# Mutating a nanobody against an LprI-like domain

The starting design was a 120-residue nanobody, modelled with its CDR1 and CDR3 loops against the helices of the target, a lysozyme inhibitor LprI-like N-terminal domain-containing protein from Enterobacterales.

Target sequence: MRRILAVILLYSSFSHSADICHNITTSDQVASCSESKKDLADEYLNKQYSALLSKVNSAYMNDEFLKQEFVKNIKVAQRDWIKFRDSNCQLYSFQIDNKSPAYQTTFNECVAKMSEARGKELAELSGNI

Starting nanobody: QVQLQESGGGLVQAGGSLRLSCAASGSIGYIVTMGWYRQAPGKQRELVAAIIGDSRITYANSVKGRFTISRDNAANTVYLQMNSLKPEDTAVYYCNVEIDNPFTDDTNYWGQGTQVTVSS

Structure prediction before any mutation:
């Protein structure tokens, strides 16, 4: 009986993040909303990355060597970009107390903005193939 | 993180059929491979069937003509239709998913396993 309750609590926290972007009154609520925005932007970015790989695999189906090279270059570029994004957003947050909600908000909004822009760059690349 | 949910196993008489399913959820990215492995008691885990990308399918020789692997891309779900089951098909069947996701180095995921038992 006691171990079933832990699973239910995890689901309840997931449903409250969408509501926290409405009627915000505290800095903690601003920070929680910023995390939701970051997660949506990263979801968009991940979808655009997957779509780009699908486009390359279909467009280069008759040239396995170039297909594999293109996929490898895309993966390397994206991993390097993620490292840059995280370092850049730490830079933008540097002067804020890292235990405050304002730190979390600043970092998450930076990540969300960069991830959305990167997703559009990957979509443009996919469109030119 | 990727979570795999397997279902469809059970006890069946020889000559019968079962359909296994495995749904992937979470931060999937691009799915490189989806497939099924099995492990009988005292034996090594062996490949049963796999789909590589959307196009290349491979089967173990022991199941060709009897098993069919398929995938629902919208649901990120792989199926194994097992027909003409034999007692030697008795094993724990494991779903395996390989992904390409630039956010993680953890690209290979295994289900918990589902028991398939074929009685004579």
């Amino acid at each position: 009986m006691r171990r079933i309750l832990a699973v239910i609590l995890l689901y309840s926290s997931f449903s409250h993040s969408a509501d926290i972007c409405h009627n915000i009154t505290t800095s903690d609520q601003v920070a929680s909303c910023s995390e939701s925005k970051k997660d949506l932007a990263d979801e968009y970015l991940n979808k655009q990355y997957s779509a780009l790989l699908s486009k390359v695999n279909s467009a280069y189906m008759n040239d396995e060597f170039l297909k594999q090279e293109f996929v490898k270059n895309i993966k390397v570029a994206q991993r390097d970009w993620i490292k840059f994004r995280d370092s850049n957003c730490q830079l933008y947050s540097f002067q804020i107390d890292n235990k405050s909600p304002a730190y979390q908000t600043t970092f998450n909004e930076c990540v969300a903005k960069m991830s959305e822009a990167r997703g559009k760059e990957l979509a443009e690349l996919s469109g030119n193939i | 993180q990727v979570q795999l949910q397997e279902s469809g196993g059970g006890l069946v008489q020889a000559g019968g059929s079962l359909r296994l399913s495995c749904a992937a959820s979470g931060s999937i990215g691009y799915i490189v491979t989806m497939g099924w492995y099995r492990q009988a008691p005292g034996k090594q885990r062996e490949l049963v069937a796999a789909i590589i990308g959307d196009s290349r399918i491979t089967y173990a020789n022991s199941v060709k003509g009897r098993f069919t692997i398929s995938r629902d891309n919208a649901a990120n779900t792989v199926y194994l239709q097992m027909n003409s089951l034999k007692p030697e098909d008795t094993a724990v069947y494991y779903c395996n998913v390989e992904i390409d996701n630039p956010f993680t180095d953890d690209t290979n995921y295994w289900g918990q396993g589902t028991q398939v038992t074929v009685s004579s």

In CDR1, Tyr30 lay along target Ser50, Leu53 and Ser54. In CDR3, Asp100 and Pro102 met target Tyr49, Phe103 reached target Asp42 and Ile82, and Asp105 paired with target Arg79. Numbering is sequential along each chain, without an antibody scheme, and residues belong to the nanobody unless assigned to the target. All structures and effects on binding were computed, not measured.

## Round 1: Tyr101 and Tyr102

Tyrosine went in place of both Asn101, which grazed target Asn46 and Arg79, and Pro102, which rested against target Tyr49, Gln78 and Ile82. The variant ranked worse than the starting design, which remained the parent sequence. It could not be placed reliably, perhaps because two large rings crowded the loop.

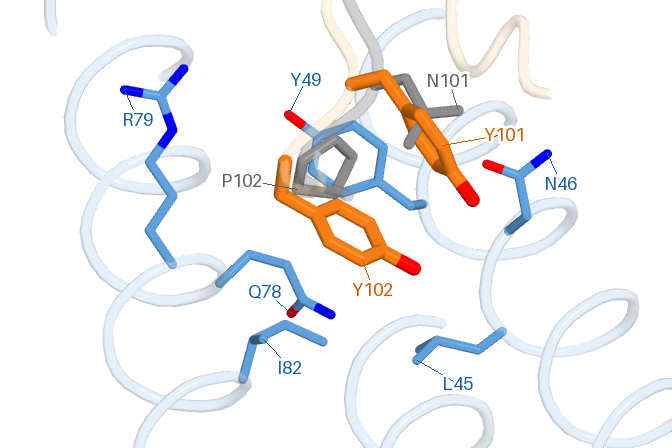
Tyrosine in place of Asn101 and Pro102 near target Tyr49 and Arg79, with old side chains gray, new ones orange and target residues blue. Throughout, dashed lines are the polar contacts of just the one model drawn; the description keeps to bonds found in a majority of the models.

## Round 2: Asn27 and Val101

Asparagine was put in place of Ser27, which had no stable target contact, and valine in place of the lightly engaged Asn101. Predicted affinity was lower. The binding geometry was uncertain, leaving no contacts to explain the loss.

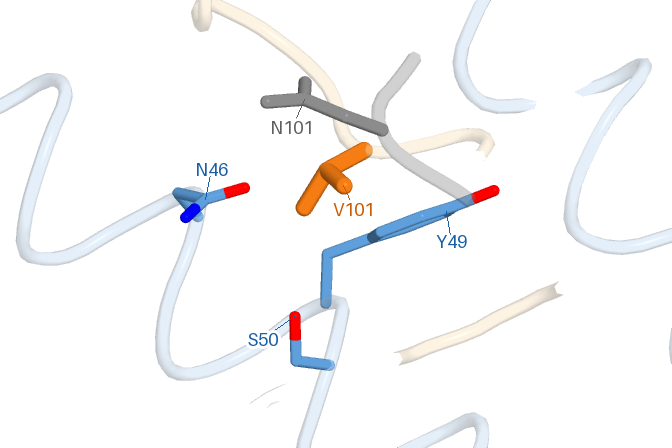
Valine in place of Asn101, with target Asn46, Tyr49 and Ser50.

## Round 3: Thr29 and Asn30

Threonine went in place of Gly29, whose backbone hydrogen-bonded to target Ser50, and asparagine in place of Tyr30, which covered target Leu53 and hydrogen-bonded to target Asn57. The pair underperformed in silico. No dependable complex emerged; losing either glycine's flexibility or tyrosine's broad surface may have mattered.

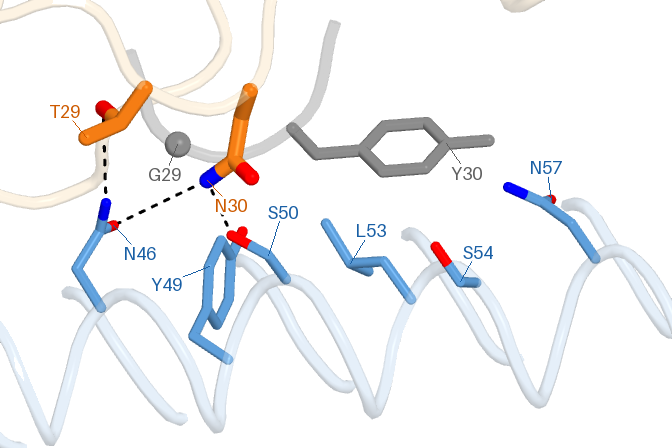
Threonine in place of Gly29 and asparagine in place of Tyr30, with target Ser50, Leu53 and Asn57.

## Round 4: Asn30 and Pro100

Asparagine in place of Tyr30 was next combined with proline in place of Asp100, which hydrogen-bonded to target Tyr49 and touched target Leu53. This variant was inferior by the score. Its placement was unresolved, but proline cannot supply aspartate's side-chain hydrogen bond and might have distorted CDR3.

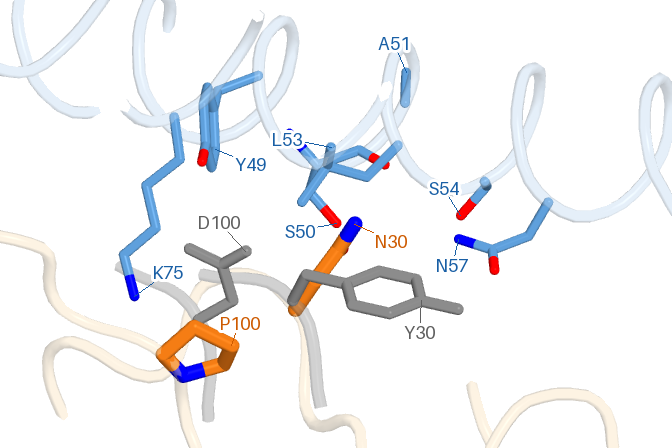
Asparagine in place of Tyr30 and proline in place of Asp100, overlaid on the parent pose near target Tyr49 and Leu53.

## Round 5: Tyr103 and Glu105

The mutations were tyrosine in place of Phe103, which contacted target Asp42 and Ile82, and glutamate in place of Asp105, the salt-bridge partner of target Arg79. Together they were expected to reduce affinity. Both were conservative, and without a trustworthy structure the cause stayed unclear.

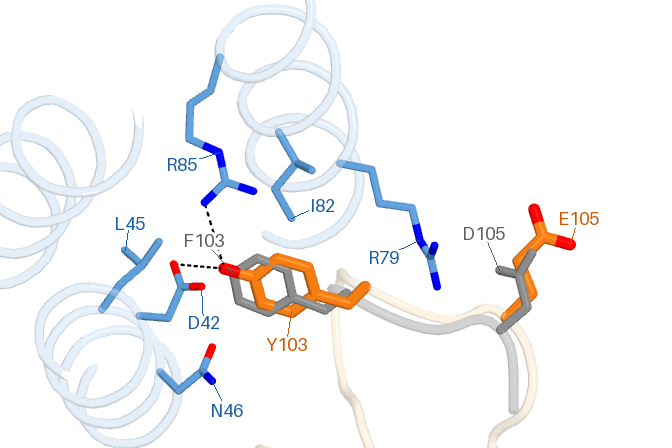
Tyrosine in place of Phe103 and glutamate in place of Asp105, with target Asp42, Arg79 and Ile82.

## Round 6: Asp30, Tyr100 and Gly101

Aspartate in place of Tyr30 and tyrosine in place of Asp100 changed residues touching target Leu53, while glycine went in place of Asn101, near target Asn46. The variant ranked worse. It had no well-defined orientation, and a charge beside the hydrophobic leucine or a slacker CDR3 could have contributed.

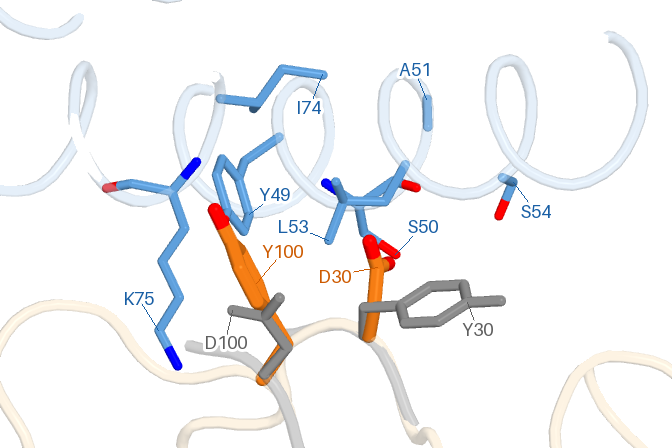
Aspartate in place of Tyr30 and tyrosine in place of Asp100, overlaid on the parent pose near target Tyr49, Leu53 and Lys75.

## Round 7: Tyr27 and Ile102

Tyrosine went in place of the unengaged Ser27, and isoleucine in place of Pro102, which sat against target Tyr49, Gln78 and Ile82. Predicted affinity was lower than for the parent sequence. The model was too uncertain to read, though proline's ring may have been holding the loop in shape.

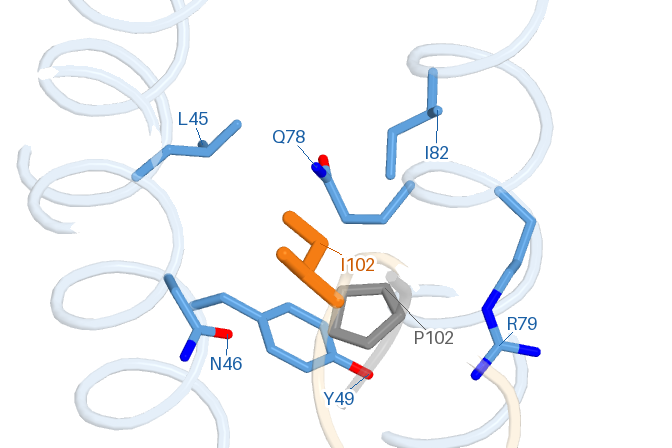
Isoleucine in place of Pro102, with target Tyr49, Gln78 and Ile82.

## Round 8: Ala33 and Thr101

Alanine went in place of Thr33, which had no stable target contact, and threonine in place of Asn101, which brushed target Asn46 and Arg79. The variant ranked better and became the parent sequence.

Ala33 stayed unengaged, while Thr101 made a backbone hydrogen bond to target Arg79 and Ile28 gained one to target Asn46. Pro102 picked up target Leu45 and Asn46, although it and Phe103 left target Ile82, and Gly29 lost its bond to target Ser50. The loops apparently settled into a better fit, which could not be credited to either mutation alone.

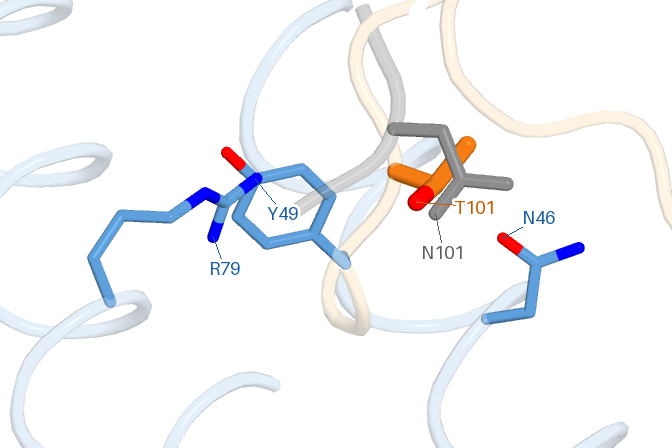
Threonine in place of Asn101, with target Asn46, Tyr49 and Arg79.

## Round 9: Asp53 and Asn54

In CDR2, aspartate was put in place of Gly53 and asparagine in place of Asp54; neither original residue touched the target consistently. The pair outperformed the parent sequence in silico and was carried forward.

Asp53 now lay against target Asn57, which lost its hydrogen bond with Tyr30, and Asn54 found no steady partner. Adding a side chain at position 53 plausibly extended the interface into CDR2, though the mutations were not tested separately.

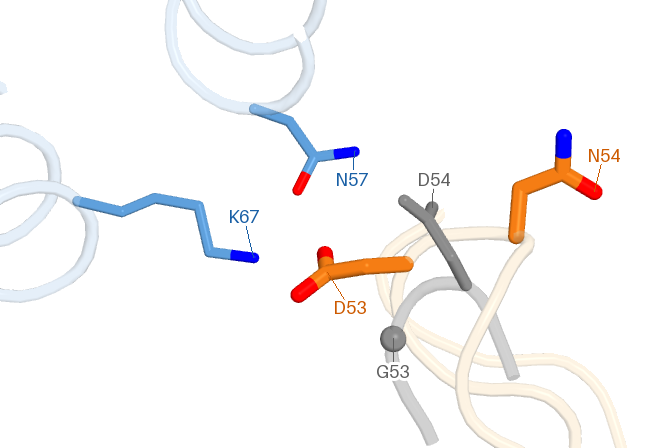
Aspartate in place of Gly53 and asparagine in place of Asp54, with target Asn57 and Lys67.

## Round 10: Ile101 and Met103

Isoleucine went in place of Thr101, backbone-bonded to target Arg79, and methionine in place of Phe103, by then against target Asp42, Leu45 and Asn46. Predicted affinity was far lower. No reliable arrangement was found; threonine's small polar side chain or phenylalanine's flat ring may have been needed to seat the loop.

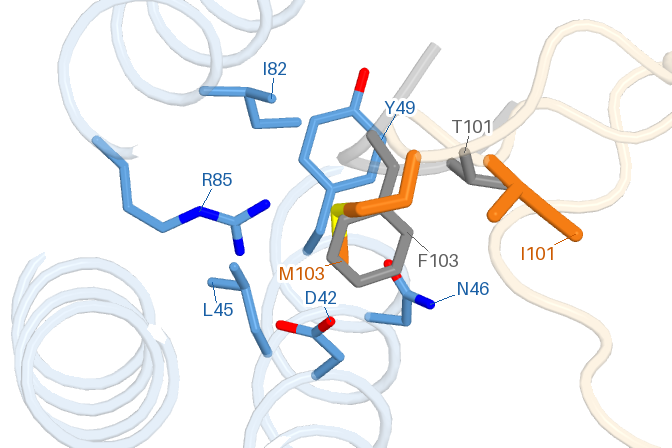
Isoleucine in place of Thr101 and methionine in place of Phe103, with target Asp42, Leu45 and Asn46.

## Round 11: Glu100, Tyr103 and Ser106

This round put glutamate in place of Asp100, tyrosine in place of Phe103 and serine in place of Asp106. Both aspartates formed salt bridges with target Lys75, Asp100 also engaged target Tyr49 and Arg79, and Phe103 adjoined target Leu45. The variant ranked far worse. Its contacts could not be established, but disrupted charge pairing was a plausible contributor.

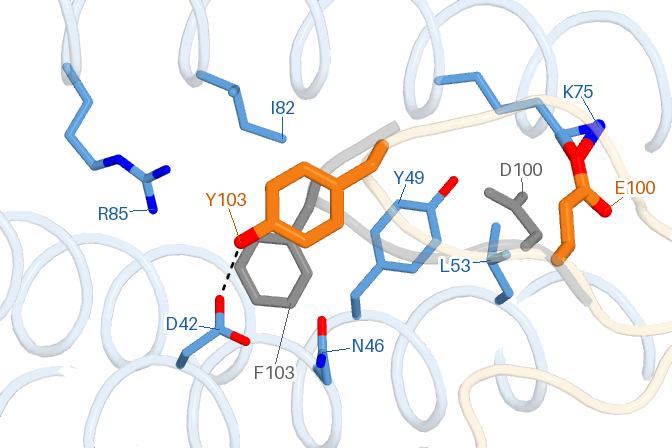
Glutamate in place of Asp100 and tyrosine in place of Phe103, with target Asp42, Tyr49 and Lys75.

## Round 12: Pro30 and Ala104

Proline went in place of Tyr30, which covered target Ser50, Leu53 and Ser54, and alanine in place of Thr104, backbone-bonded to target Arg79. The pair was expected to reduce affinity greatly. The complex was poorly defined, possibly because proline removed the aromatic surface and constrained CDR1.

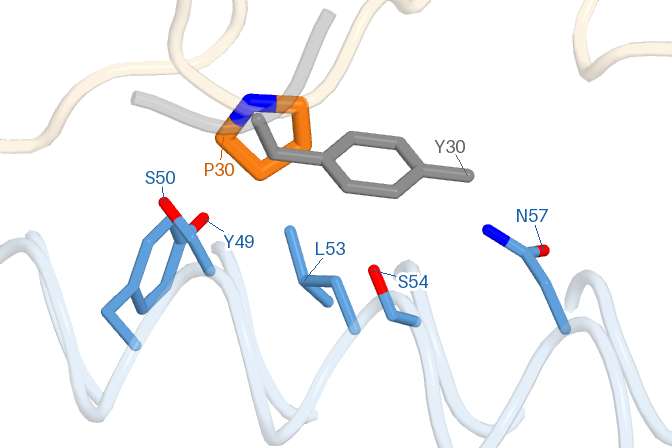
Proline in place of Tyr30, with target Ser50, Leu53 and Ser54.

## Round 13: Arg53 and Tyr103

Arginine in place of Asp53, which touched target Asn57, accompanied tyrosine in place of Phe103, beside target Asp42 and Leu45. The result was far inferior by the score, with no credible placement. The charge reversal may have hurt, but every variant carrying Tyr103 had ranked worse, so the added hydroxyl was also suspect.

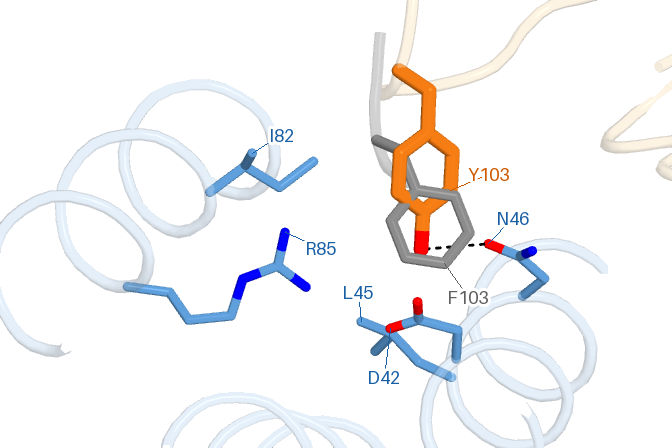
Tyrosine in place of Phe103, with target Asp42, Leu45 and Asn46.

## Round 14: Asn100, Ile103 and Ile104

Asparagine went in place of Asp100, which paired with target Lys75 and Arg79, and isoleucine in place of both Phe103, against target Leu45, and Thr104, bonded to target Arg79. The variant underperformed heavily in silico. Its geometry was indeterminate; the lost charge and the lost ring were both possible causes.

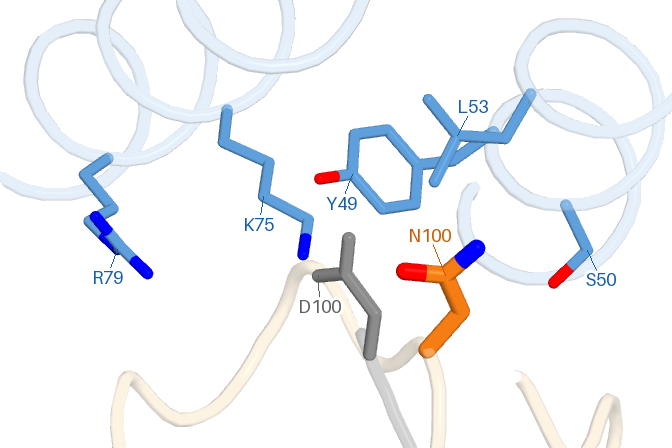
Asparagine in place of Asp100, with target Tyr49, Lys75 and Arg79.

## Round 15: Asn58, Lys98 and Phe105

Asparagine in place of Thr58 and lysine in place of Glu98 changed residues without stable target contacts, while phenylalanine went in place of Asp105, salt-bridged to target Arg79. Predicted affinity was higher, and the variant became the parent sequence.

Phe105 nestled among target Tyr49, Lys75, Gln78, Arg79 and Ile82, whereas Asn58 and Lys98 remained unengaged. Tyr30 gained a backbone hydrogen bond to target Ser50, and Phe103 lost contact with target Asn46. Lysine and arginine have long nonpolar stems, so a ring lying among them and their hydrophobic neighbours probably outweighed the salt bridge, although the other mutations may have contributed.

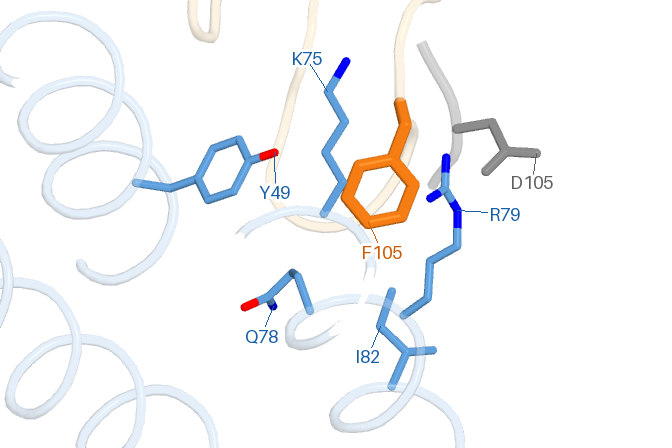
Phenylalanine in place of Asp105, with target Tyr49, Lys75, Gln78, Arg79 and Ile82.

## Round 16: Phe30 and Val102

Phenylalanine went in place of Tyr30, which lay along target Ser50, Leu53 and Ser54, and valine in place of Pro102, which met target Leu45, Asn46, Tyr49 and Gln78. The variant ranked far worse and was not kept.

Phe30 retained target Leu53 and Ser54 but lost target Ser50. Val102 kept proline's neighbours, but its backbone hydrogen bond moved from target Gln78 to target Asn46. Ile28 lost its bond to that asparagine, and Asp53 separated from target Asn57, suggesting that these modest changes together had shifted all three loops.

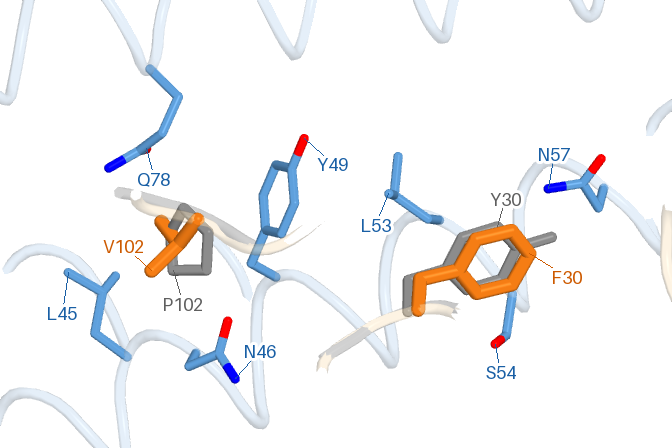
Phenylalanine in place of Tyr30 and valine in place of Pro102, with target Asn46, Tyr49, Leu53 and Gln78.

## The final design and what the predictions favored

The best design came from round 15 and ranked far better than the start. It carried Ala33, Asp53, Asn54, Asn58, Lys98, Thr101 and Phe105, and its interface was predicted with confidence.

Final nanobody: QVQLQESGGGLVQAGGSLRLSCAASGSIGYIVAMGWYRQAPGKQRELVAAIIDNSRINYANSVKGRFTISRDNAANTVYLQMNSLKPEDTAVYYCNVKIDTPFTFDTNYWGQGTQVTVSS

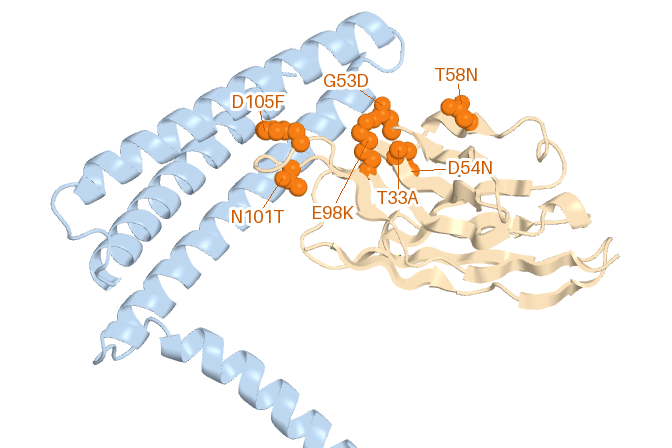
The final complex, with the target pale blue, the nanobody pale orange and side chains that differ from the start as orange spheres.

The predictions favored a nonpolar CDR3 tip: Pro102 against target Leu45 and Tyr49, Phe103 against target Asp42 and Leu45, and Phe105 in the patch spanning target Tyr49, Arg79 and Ile82. Threonine suited position 101. In CDR1, they favored Tyr30 across target Ser50, Leu53 and Ser54, supported by the backbone bond from Ile28 to target Asn46.

Complementary charges completed the modelled interface. Asp100 and Asp106 paired with target Lys75, and Asp100 also hydrogen-bonded to target Tyr49. Arg56 paired with target Glu64, and Asp53 engaged target Asn57 and Lys67 despite lying near that glutamate.

The predictions disfavored variants that replaced Tyr30, Asp100, Pro102 or Phe103, even conservatively, although these mutations always came with others. Gains came instead from changing weakly engaged positions and from a combination that traded a salt bridge for broad aromatic contact.